Binding a helical, leucine-rich site on a MAP4K4-like protein

A helical surface that mixes leucines and aromatic rings with glutamines and charged side chains poses an awkward chemical problem. A binder has to cover the greasy parts without stranding the polar groups between them, which give up water when buried and need new partners. Our example is a sequence from mitogen-activated protein kinase kinase kinase kinase 4-like of Ovalentaria, possibly just one domain of it. All structures and binding effects described here are predicted, not measured.

The target sequence: MDEDERTEYLRKKEEEEEEARRAAEERRLQQELISRQMALLQQQLAFKRGLLLEAGGLQKTQSVSRPWIYSYFTLLELLELKS

The starting design, a 94-residue minibinder: SLEEKVRAQLELAFPGDPETAEAFMEAFKSNDVERFLKLMEKAISKLPMPKIKKEAGKFFKINAKDLRRYAKAGSKKVVKMKMVIMIAQYVMFQ

Here is the predicted structure of the unmutated complex.
Amino acid sequence: MDEDERTEYLRKKEEEEEEARRAAEERRLQQELISRQMALLQQQLAFKRGLLLEAGGLQKTQSVSRPWIYSYFTLLELLELKS
Amino acid sequence: SLEEKVRAQLELAFPGDPETAEAFMEAFKSNDVERFLKLMEKAISKLPMPKIKKEAGKFFKINAKDLRRYAKAGSKKVVKMKMVIMIAQYVMFQ
């Protein structure tokens, strides 16, 4: 292996290692995002329930919330699959 | 497509305000975190109920810190995922 071939090999190996580190960090951030979002969703649902109780149990906001929740998880799943 | 679905969500978030929806779409496509955050902060300030505005502001502080952290880490995919989440939360707060 001549000096030019060794230099190119080491450069490619460093690139591969950097890509692996970035992919691992992205995976970790994605897992954190999903976990944190589940907690925030629970807080948002509790907030809406509290508003409903103050308004005497108004049912309209409950039916509107369900369709956007399905769209939301569908978009997140699509983003995850496209990775 | 993802862009078509994001545009549909922005139309729900900003009915009758295509300028705002397009500004969000441009920031989303370019991963422009600071522009996106400025747009979202302004949108939250226009929410009508004080209790909703206050709660949306709490979510915004959490989400903005996360979004900046994801951008600093260089994760364009996770940045876009967080932007989608923030748009959907805004729709729910309306």

The binder meets the target mainly through helices 4 and 5, with help from helix 1. Each mutant is made from the best design so far, the incumbent, and compared with it. Every swap is in the binder.

We begin with Lys51Gly/Phe93Ala. In helix 4, Lys51 forms a salt bridge with the target's Glu54, while Phe93, at the end of helix 5, lies against the target's Gln44 and Phe47. Bottom line on this pair: poorer predicted binding. The mutant has no reliable bound arrangement to inspect. Losing a charge pair, an aromatic surface or some helical stability through glycine could each be responsible.

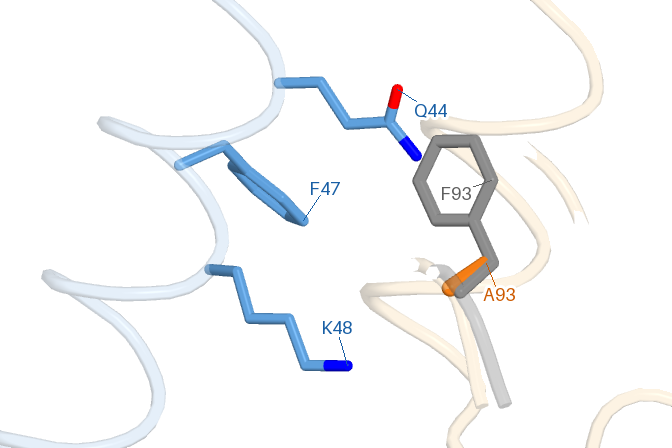
Phe93Ala beside the target's Gln44, Phe47 and Lys48, with the old side chain gray, the new one orange and target residues blue. Only one of the repeated predictions is pictured each time, with dashes for its possible hydrogen bonds; the text goes by what most predictions agree on, which may be fewer bonds.

Lys51Asn/Lys80Met replaces the same partner of the target's Glu54, along with a helix 5 lysine that only grazes the target's Leu79. The predicted effect is that binding gets much weaker. The complex is too uncertain to read contacts from. Short, neutral asparagine cannot make a salt bridge, but the methionine may share the blame.

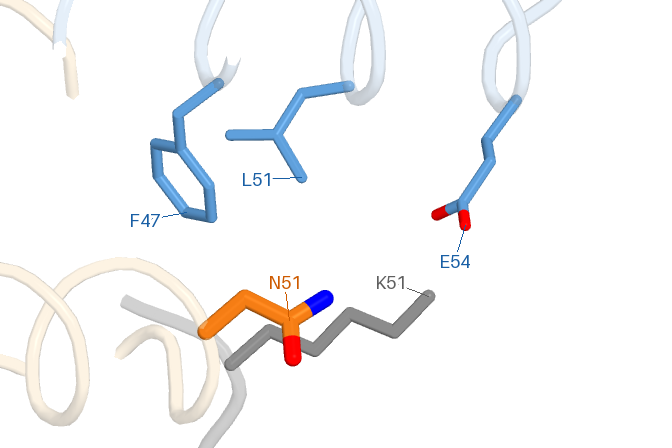
Lys51Asn, laid onto the incumbent's pose, with the target's Phe47, Leu51 and Glu54.

Next is Asp66His/Lys77Gln. Asp66, in helix 4, rests against the target's Arg36 and forms a salt bridge with it. Lys77, in helix 5, touches the target's Glu26 and hydrogen-bonds to its Ser83 and the backbone of its Glu80. In this model, the swaps appear to leave the binder far worse at binding. No convincing placement emerges, perhaps because both swaps remove a charge that complements the nearby target surface.

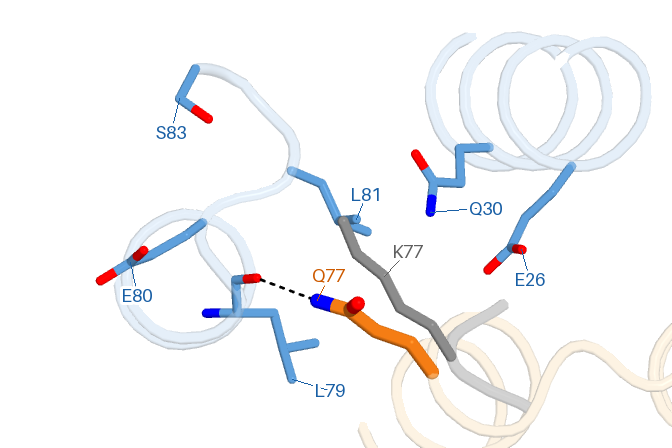
Lys77Gln with the target's Glu26, Gln30, Leu79, Glu80, Leu81 and Ser83.

Asp66Lys/Ala88Ser reverses the charge facing the target's Arg36 and adds a hydroxyl where helix 5 meets the target's Trp68. The bottom line is much poorer predicted binding, with no dependable structure. Lysine would be expected to repel arginine, and serine may suit a snug nonpolar contact less well than alanine does.

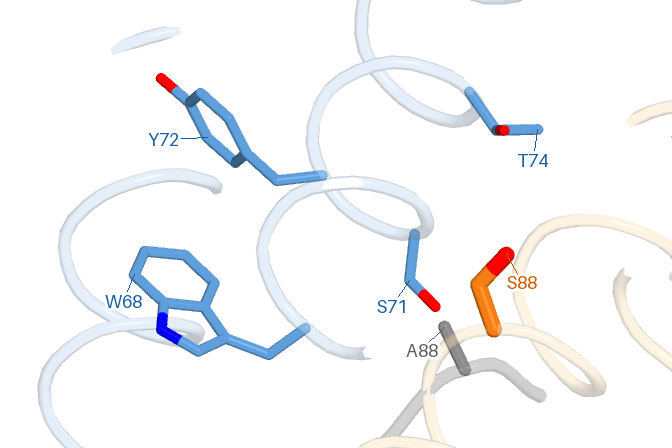
Ala88Ser with the target's Trp68, Ser71, Tyr72 and Thr74.

Lys51Gln/Glu55Arg alters neighboring turns of helix 4, where Lys51 pairs with the target's Glu54 and Glu55 leans on the target's Phe47. Binding is predicted to get weaker. Arg55 keeps the contact with that ring, but Gln51 merely brushes the target's Phe47, Leu51 and Glu54. The missing salt bridge is a plausible cause, consistent with the other mutants at 51, although each carries a second swap.

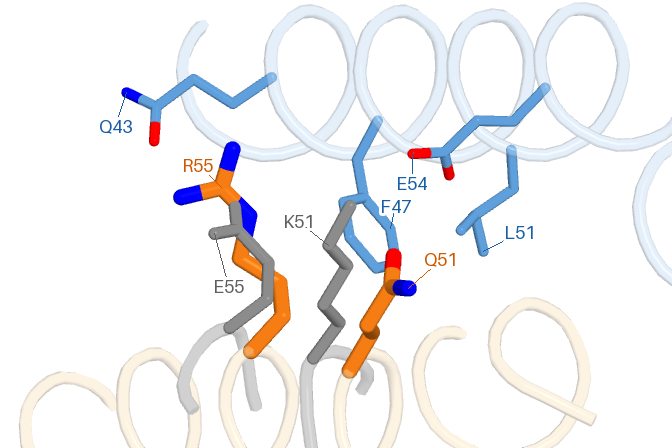
Lys51Gln/Glu55Arg with the target's Gln43, Phe47, Leu51 and Glu54.

Ala8Lys changes a helix 1 residue that has no lasting contact with the target. In this model, it leaves the binder about as good at binding as before. The lysine finds no steady partner either, which probably explains the indifference. The starting design remains the incumbent.

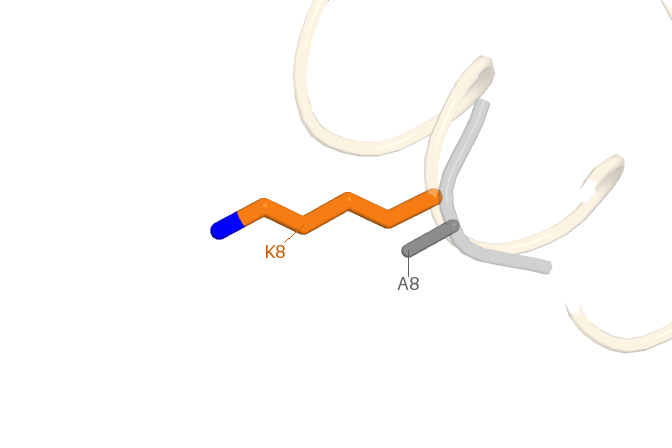
Ala8Lys, with no target residue near enough to be drawn.

Consider Ile62Val/Met92Trp. Ile62, in helix 4, sits against the target's Leu40. Met92, in helix 5, nestles among the target's Gln44, Leu45, Lys48 and Trp68, with a backbone hydrogen bond to that lysine. Bottom line: poorer computed binding. Trp92 keeps those contacts and adds a hydrogen bond to the target's Ser65, whereas Val62 loses the leucine and only skims the target's Arg36. The lost nonpolar packing may outweigh the new bond, or the bulky ring may carry a cost of its own.

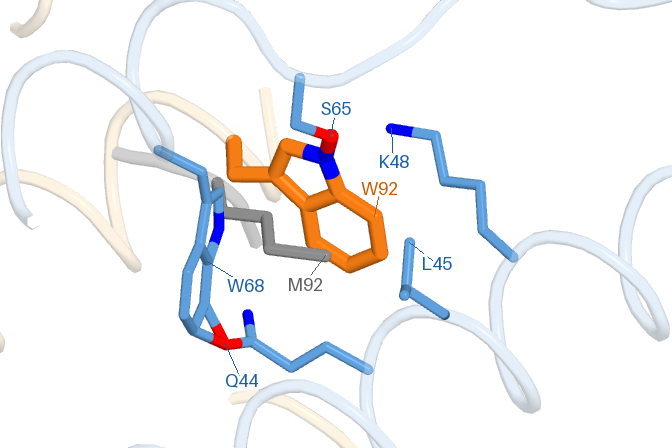
Met92Trp with the target's Gln44, Leu45, Lys48, Ser65 and Trp68.

Asp66Arg/Lys82Arg replaces the acidic partner of the target's Arg36 and a helix 5 lysine lying against the target's Leu33. The predicted effect is far weaker binding. No clear complex takes shape, but two more arginines near the target's own would plausibly bring both repulsion and crowding.

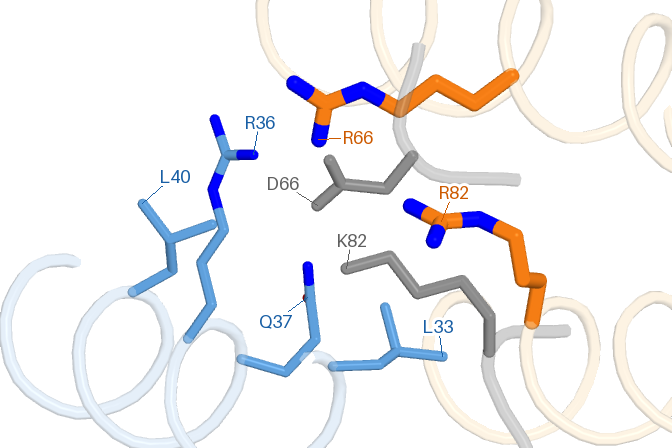
Asp66Arg/Lys82Arg with the target's Leu33, Arg36, Gln37 and Leu40.

In Glu55Tyr/Val78Arg, the old glutamate touches the target's Phe47, and the old valine, in helix 5, fits against the target's Leu29 and Gln30. The modelled binder appears much worse at binding, and its position is unresolved. A long, charged arginine seems a poor substitute for valine beside a leucine, though the tyrosine's part cannot be separated out.

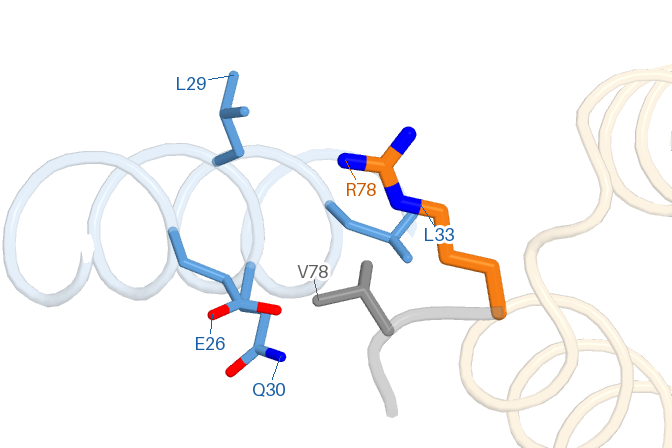
Val78Arg with the target's Glu26, Leu29, Gln30 and Leu33.

Met81Trp/Ile85Tyr puts aromatic rings in the middle of helix 5. Met81 contacts the target's Gln30, Leu33 and Leu79, and Ile85 contacts its Leu33, Gln37, Tyr72 and Leu76. The bottom line is poorer predicted binding, again without a trustworthy structure. These positions are already well surrounded, so there may be no room for large, rigid rings.

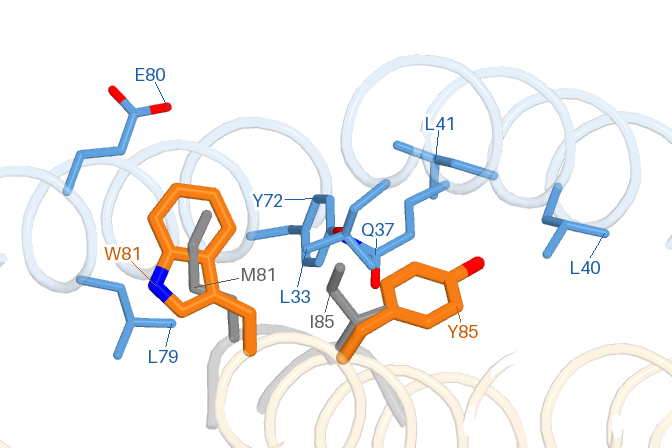
Met81Trp/Ile85Tyr with the target's Leu33, Gln37, Leu40, Leu41, Tyr72, Leu79 and Glu80.

Now take Lys42Glu/Lys82Ala. Lys42, in helix 3, makes no steady target contact, and Lys82 lies against the target's Leu33. The expected effect is that binding gets stronger, and this mutant becomes the incumbent. Glu42 stays out of the interface, while Ala82 still touches the leucine. The binder's Asn63 gains a hydrogen bond to the target's Gln37, although the binder's Tyr70 and Ser75 lose theirs to the target's Glu32 and Glu26. Removing a long cation near the target's Arg36 may let the helices settle together, which would also fit the result with arginine at 82. Neither swap is tested alone, however.

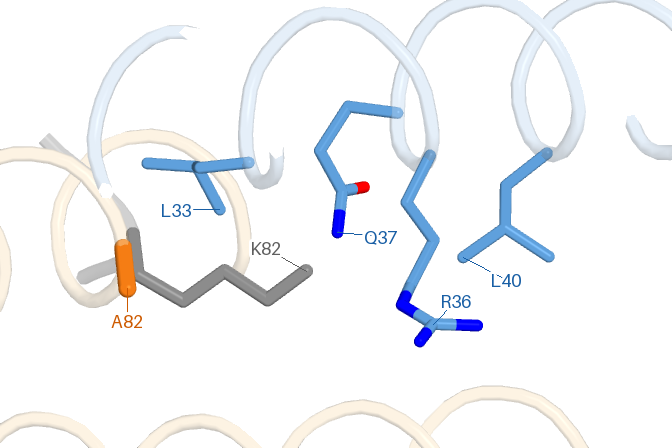
Lys82Ala with the target's Leu33, Arg36, Gln37 and Leu40.

Lys77Val/Phe93Asn changes both ends of helix 5. In the incumbent, Lys77 touches the target's Glu26, and Phe93 covers the target's Gln44 and Phe47. In this model, the binder becomes far worse at binding and has no well-defined placement. It gives up both a positive charge near a glutamate and a contact between aromatic rings, and either loss could matter.

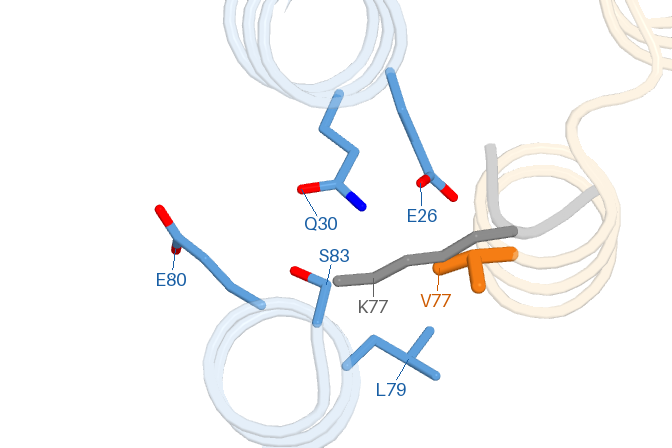
Lys77Val with the target's Glu26, Gln30, Leu79, Glu80 and Ser83.

Ala8Lys/Ser75Val revisits the noncontacting alanine and changes a serine, in the loop before helix 5, that just reaches the target's Leu29. Bottom line: improved predicted binding, so both swaps are carried forward. Val75 lies against the target's Glu26 and Leu29, while Lys8 still has no steady partner. The binder's Tyr70 regains its hydrogen bond to the target's Glu32, and the binder's Lys77 leaves the target's Glu26. Since Ala8Lys alone made little difference in the starting design, valine probably supplies the gain by covering the leucine better than serine can.

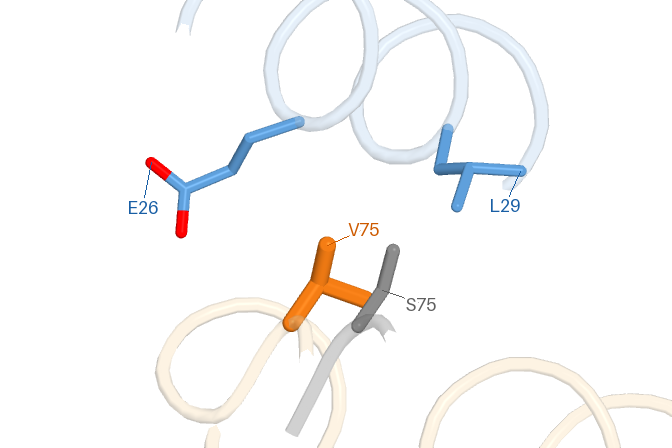
Ser75Val with the target's Glu26 and Leu29.

Ile85Met replaces a branched side chain that now touches the target's Leu33, Gln37 and Leu75. Binding is expected to get weaker. Met85 keeps the glutamine but trades those leucines for the target's Tyr72 and Leu76, and the binder's Gln9 loses its hydrogen bonds to the target's Ser71 and Thr74. Together with the earlier tyrosine mutant, this suggests that isoleucine's compact shape holds the surrounding helices in register, and that being nonpolar is not enough.

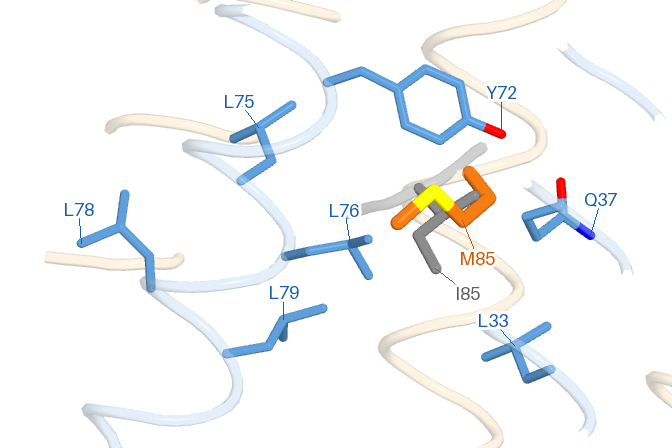
Ile85Met with the target's Leu33, Gln37, Tyr72, Leu75, Leu76, Leu78 and Leu79.

In Leu2Phe/Asp66Trp, the helix 1 leucine only grazes the target's Leu78. The aspartate forms a salt bridge with the target's Arg36 but also sits near the like-charged Glu32 of the target. The modelled binder appears much worse at binding. Phe2 now rests on the leucine and Trp66 on both charged residues, yet the salt bridge is gone, as is the hydrogen bond from the binder's Tyr70 to that glutamate. The binder's Arg69 also ends up near the target's Arg28. Added surface apparently cannot replace charge pairing here, a reading that fits every swap at 66, though none is made alone.

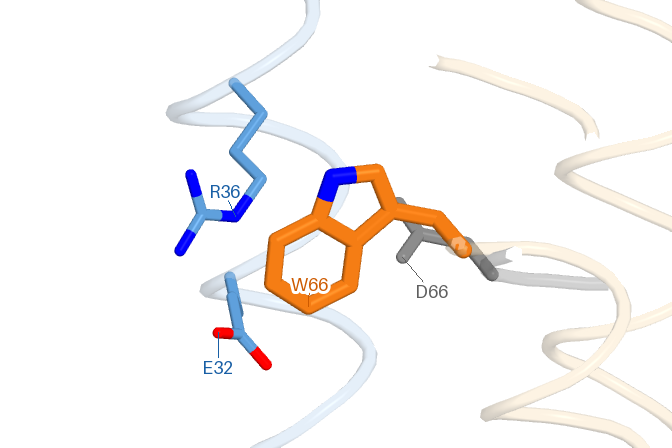
Asp66Trp with the target's Glu32 and Arg36.

Val6Ala trims a helix 1 residue with no steady target contact. The bottom line is improved computed binding, and this mutant takes over as the incumbent. Ala6 makes no steady contact either, so the effect seems indirect. The binder's Lys5, Ile62 and Met81 pick up the target's Leu78, Arg36 and Ile34, respectively. The binder's Asp66 eases away from the target's Glu32 and no longer presses on its Arg36, while the binder's Tyr70 loses its hydrogen bond. Alanine favors helices and may let helix 1 settle differently, but the contacts do not establish a cause.

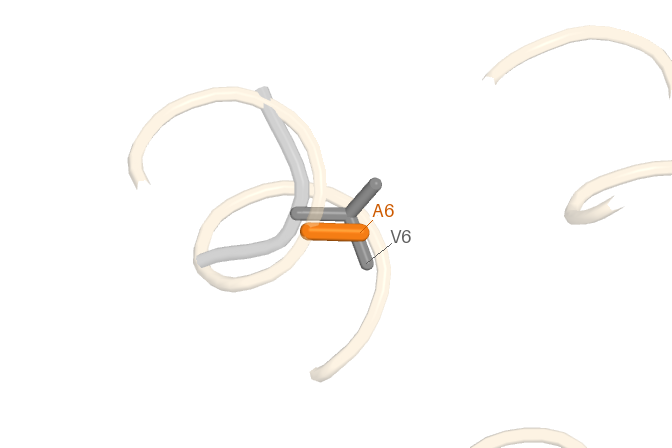
Val6Ala, with no target residue within drawing range.

Phe93Pro replaces the ring that lies on the target's Gln44 and Phe47. The predicted effect is weaker binding. Pro93 still touches the phenylalanine but loses the glutamine, and the binder's Lys8, Ile62 and Met81 lose contacts elsewhere. Proline offers less surface and may distort the helix end. Since the mutants with alanine and asparagine here also fall short, the broad ring is probably what this position needs.

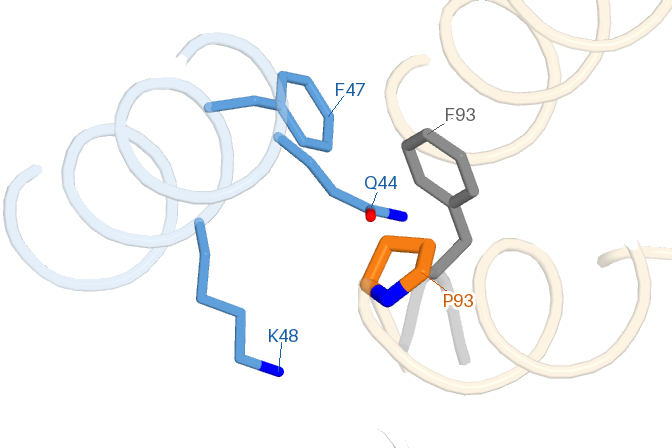
Phe93Pro with the target's Gln44, Phe47 and Lys48.

Gln9Lys changes a helix 1 glutamine that lies against the target's Ser71 and Thr74 and hydrogen-bonds to both. In this model, it leaves the binder far worse at binding. Lys9 abandons those hydroxyls for a salt bridge with the target's Glu77. The binder's Lys5 loses its own bridge to that glutamate and its contact with the target's Leu78, and the binder's Lys8 comes off the target's Tyr70. The new charge seems merely to displace an existing pair, at the price of an amide that can both donate and accept hydrogen bonds.

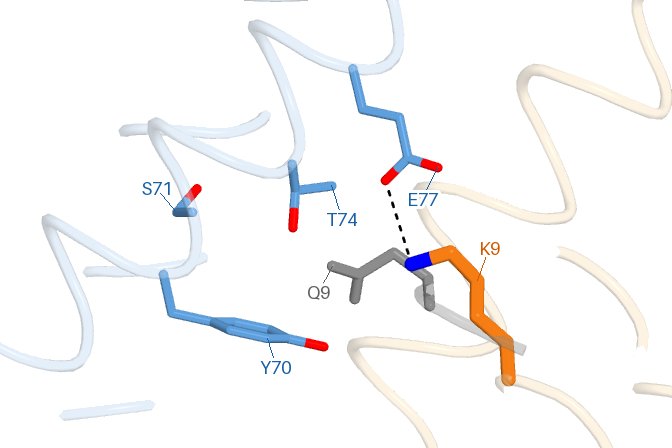
Gln9Lys with the target's Tyr70, Ser71, Thr74 and Glu77.

The best design overall is therefore Val6Ala/Ala8Lys/Lys42Glu/Ser75Val/Lys82Ala. Its modelled interface is confidently placed, and it is predicted to bind far better than the starting design.

The final sequence: SLEEKARKQLELAFPGDPETAEAFMEAFKSNDVERFLKLMEEAISKLPMPKIKKEAGKFFKINAKDLRRYAKAGVKKVVKMAMVIMIAQYVMFQ

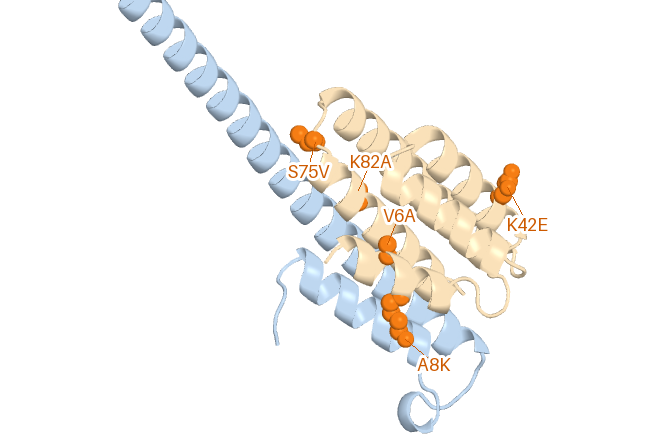
The whole final complex, with the target pale blue, the binder pale orange and side chains that differ from the start as orange spheres.

What does this target want? The predictions favor a close-fitting nonpolar core along binder helix 5, with Val78, Met81, Ala82 and Ile85 gathered around the target's Leu33, and Val75 in the preceding loop covering the target's Leu29. Farther along, the binder's Phe59 and Ile62 cover the target's Leu40, its Met92 meets the target's Trp68 and Tyr72, and its Phe93 lies on the target's Phe47. Single swaps support isoleucine at 85 and phenylalanine at 93, while other preferences are less certain or untested.

Around that core, the predictions favor matched polar partners. The clearest is the binder's Gln9, an amide for the target's Ser71 and Thr74. Paired swaps also point to an acid at binder position 66 for the target's Arg36 and a lysine at 51 for the target's Glu54. Binder residues Lys5 and Arg69 add salt bridges to the target's Glu77 and Glu32, and away from the interface, alanine is favored over valine at binder position 6. The predictions argue against large rings at binder positions 81 and 85, positive charge at 66, 78 or 82, and giving up a well-placed hydrogen bond or salt bridge simply to make a new contact.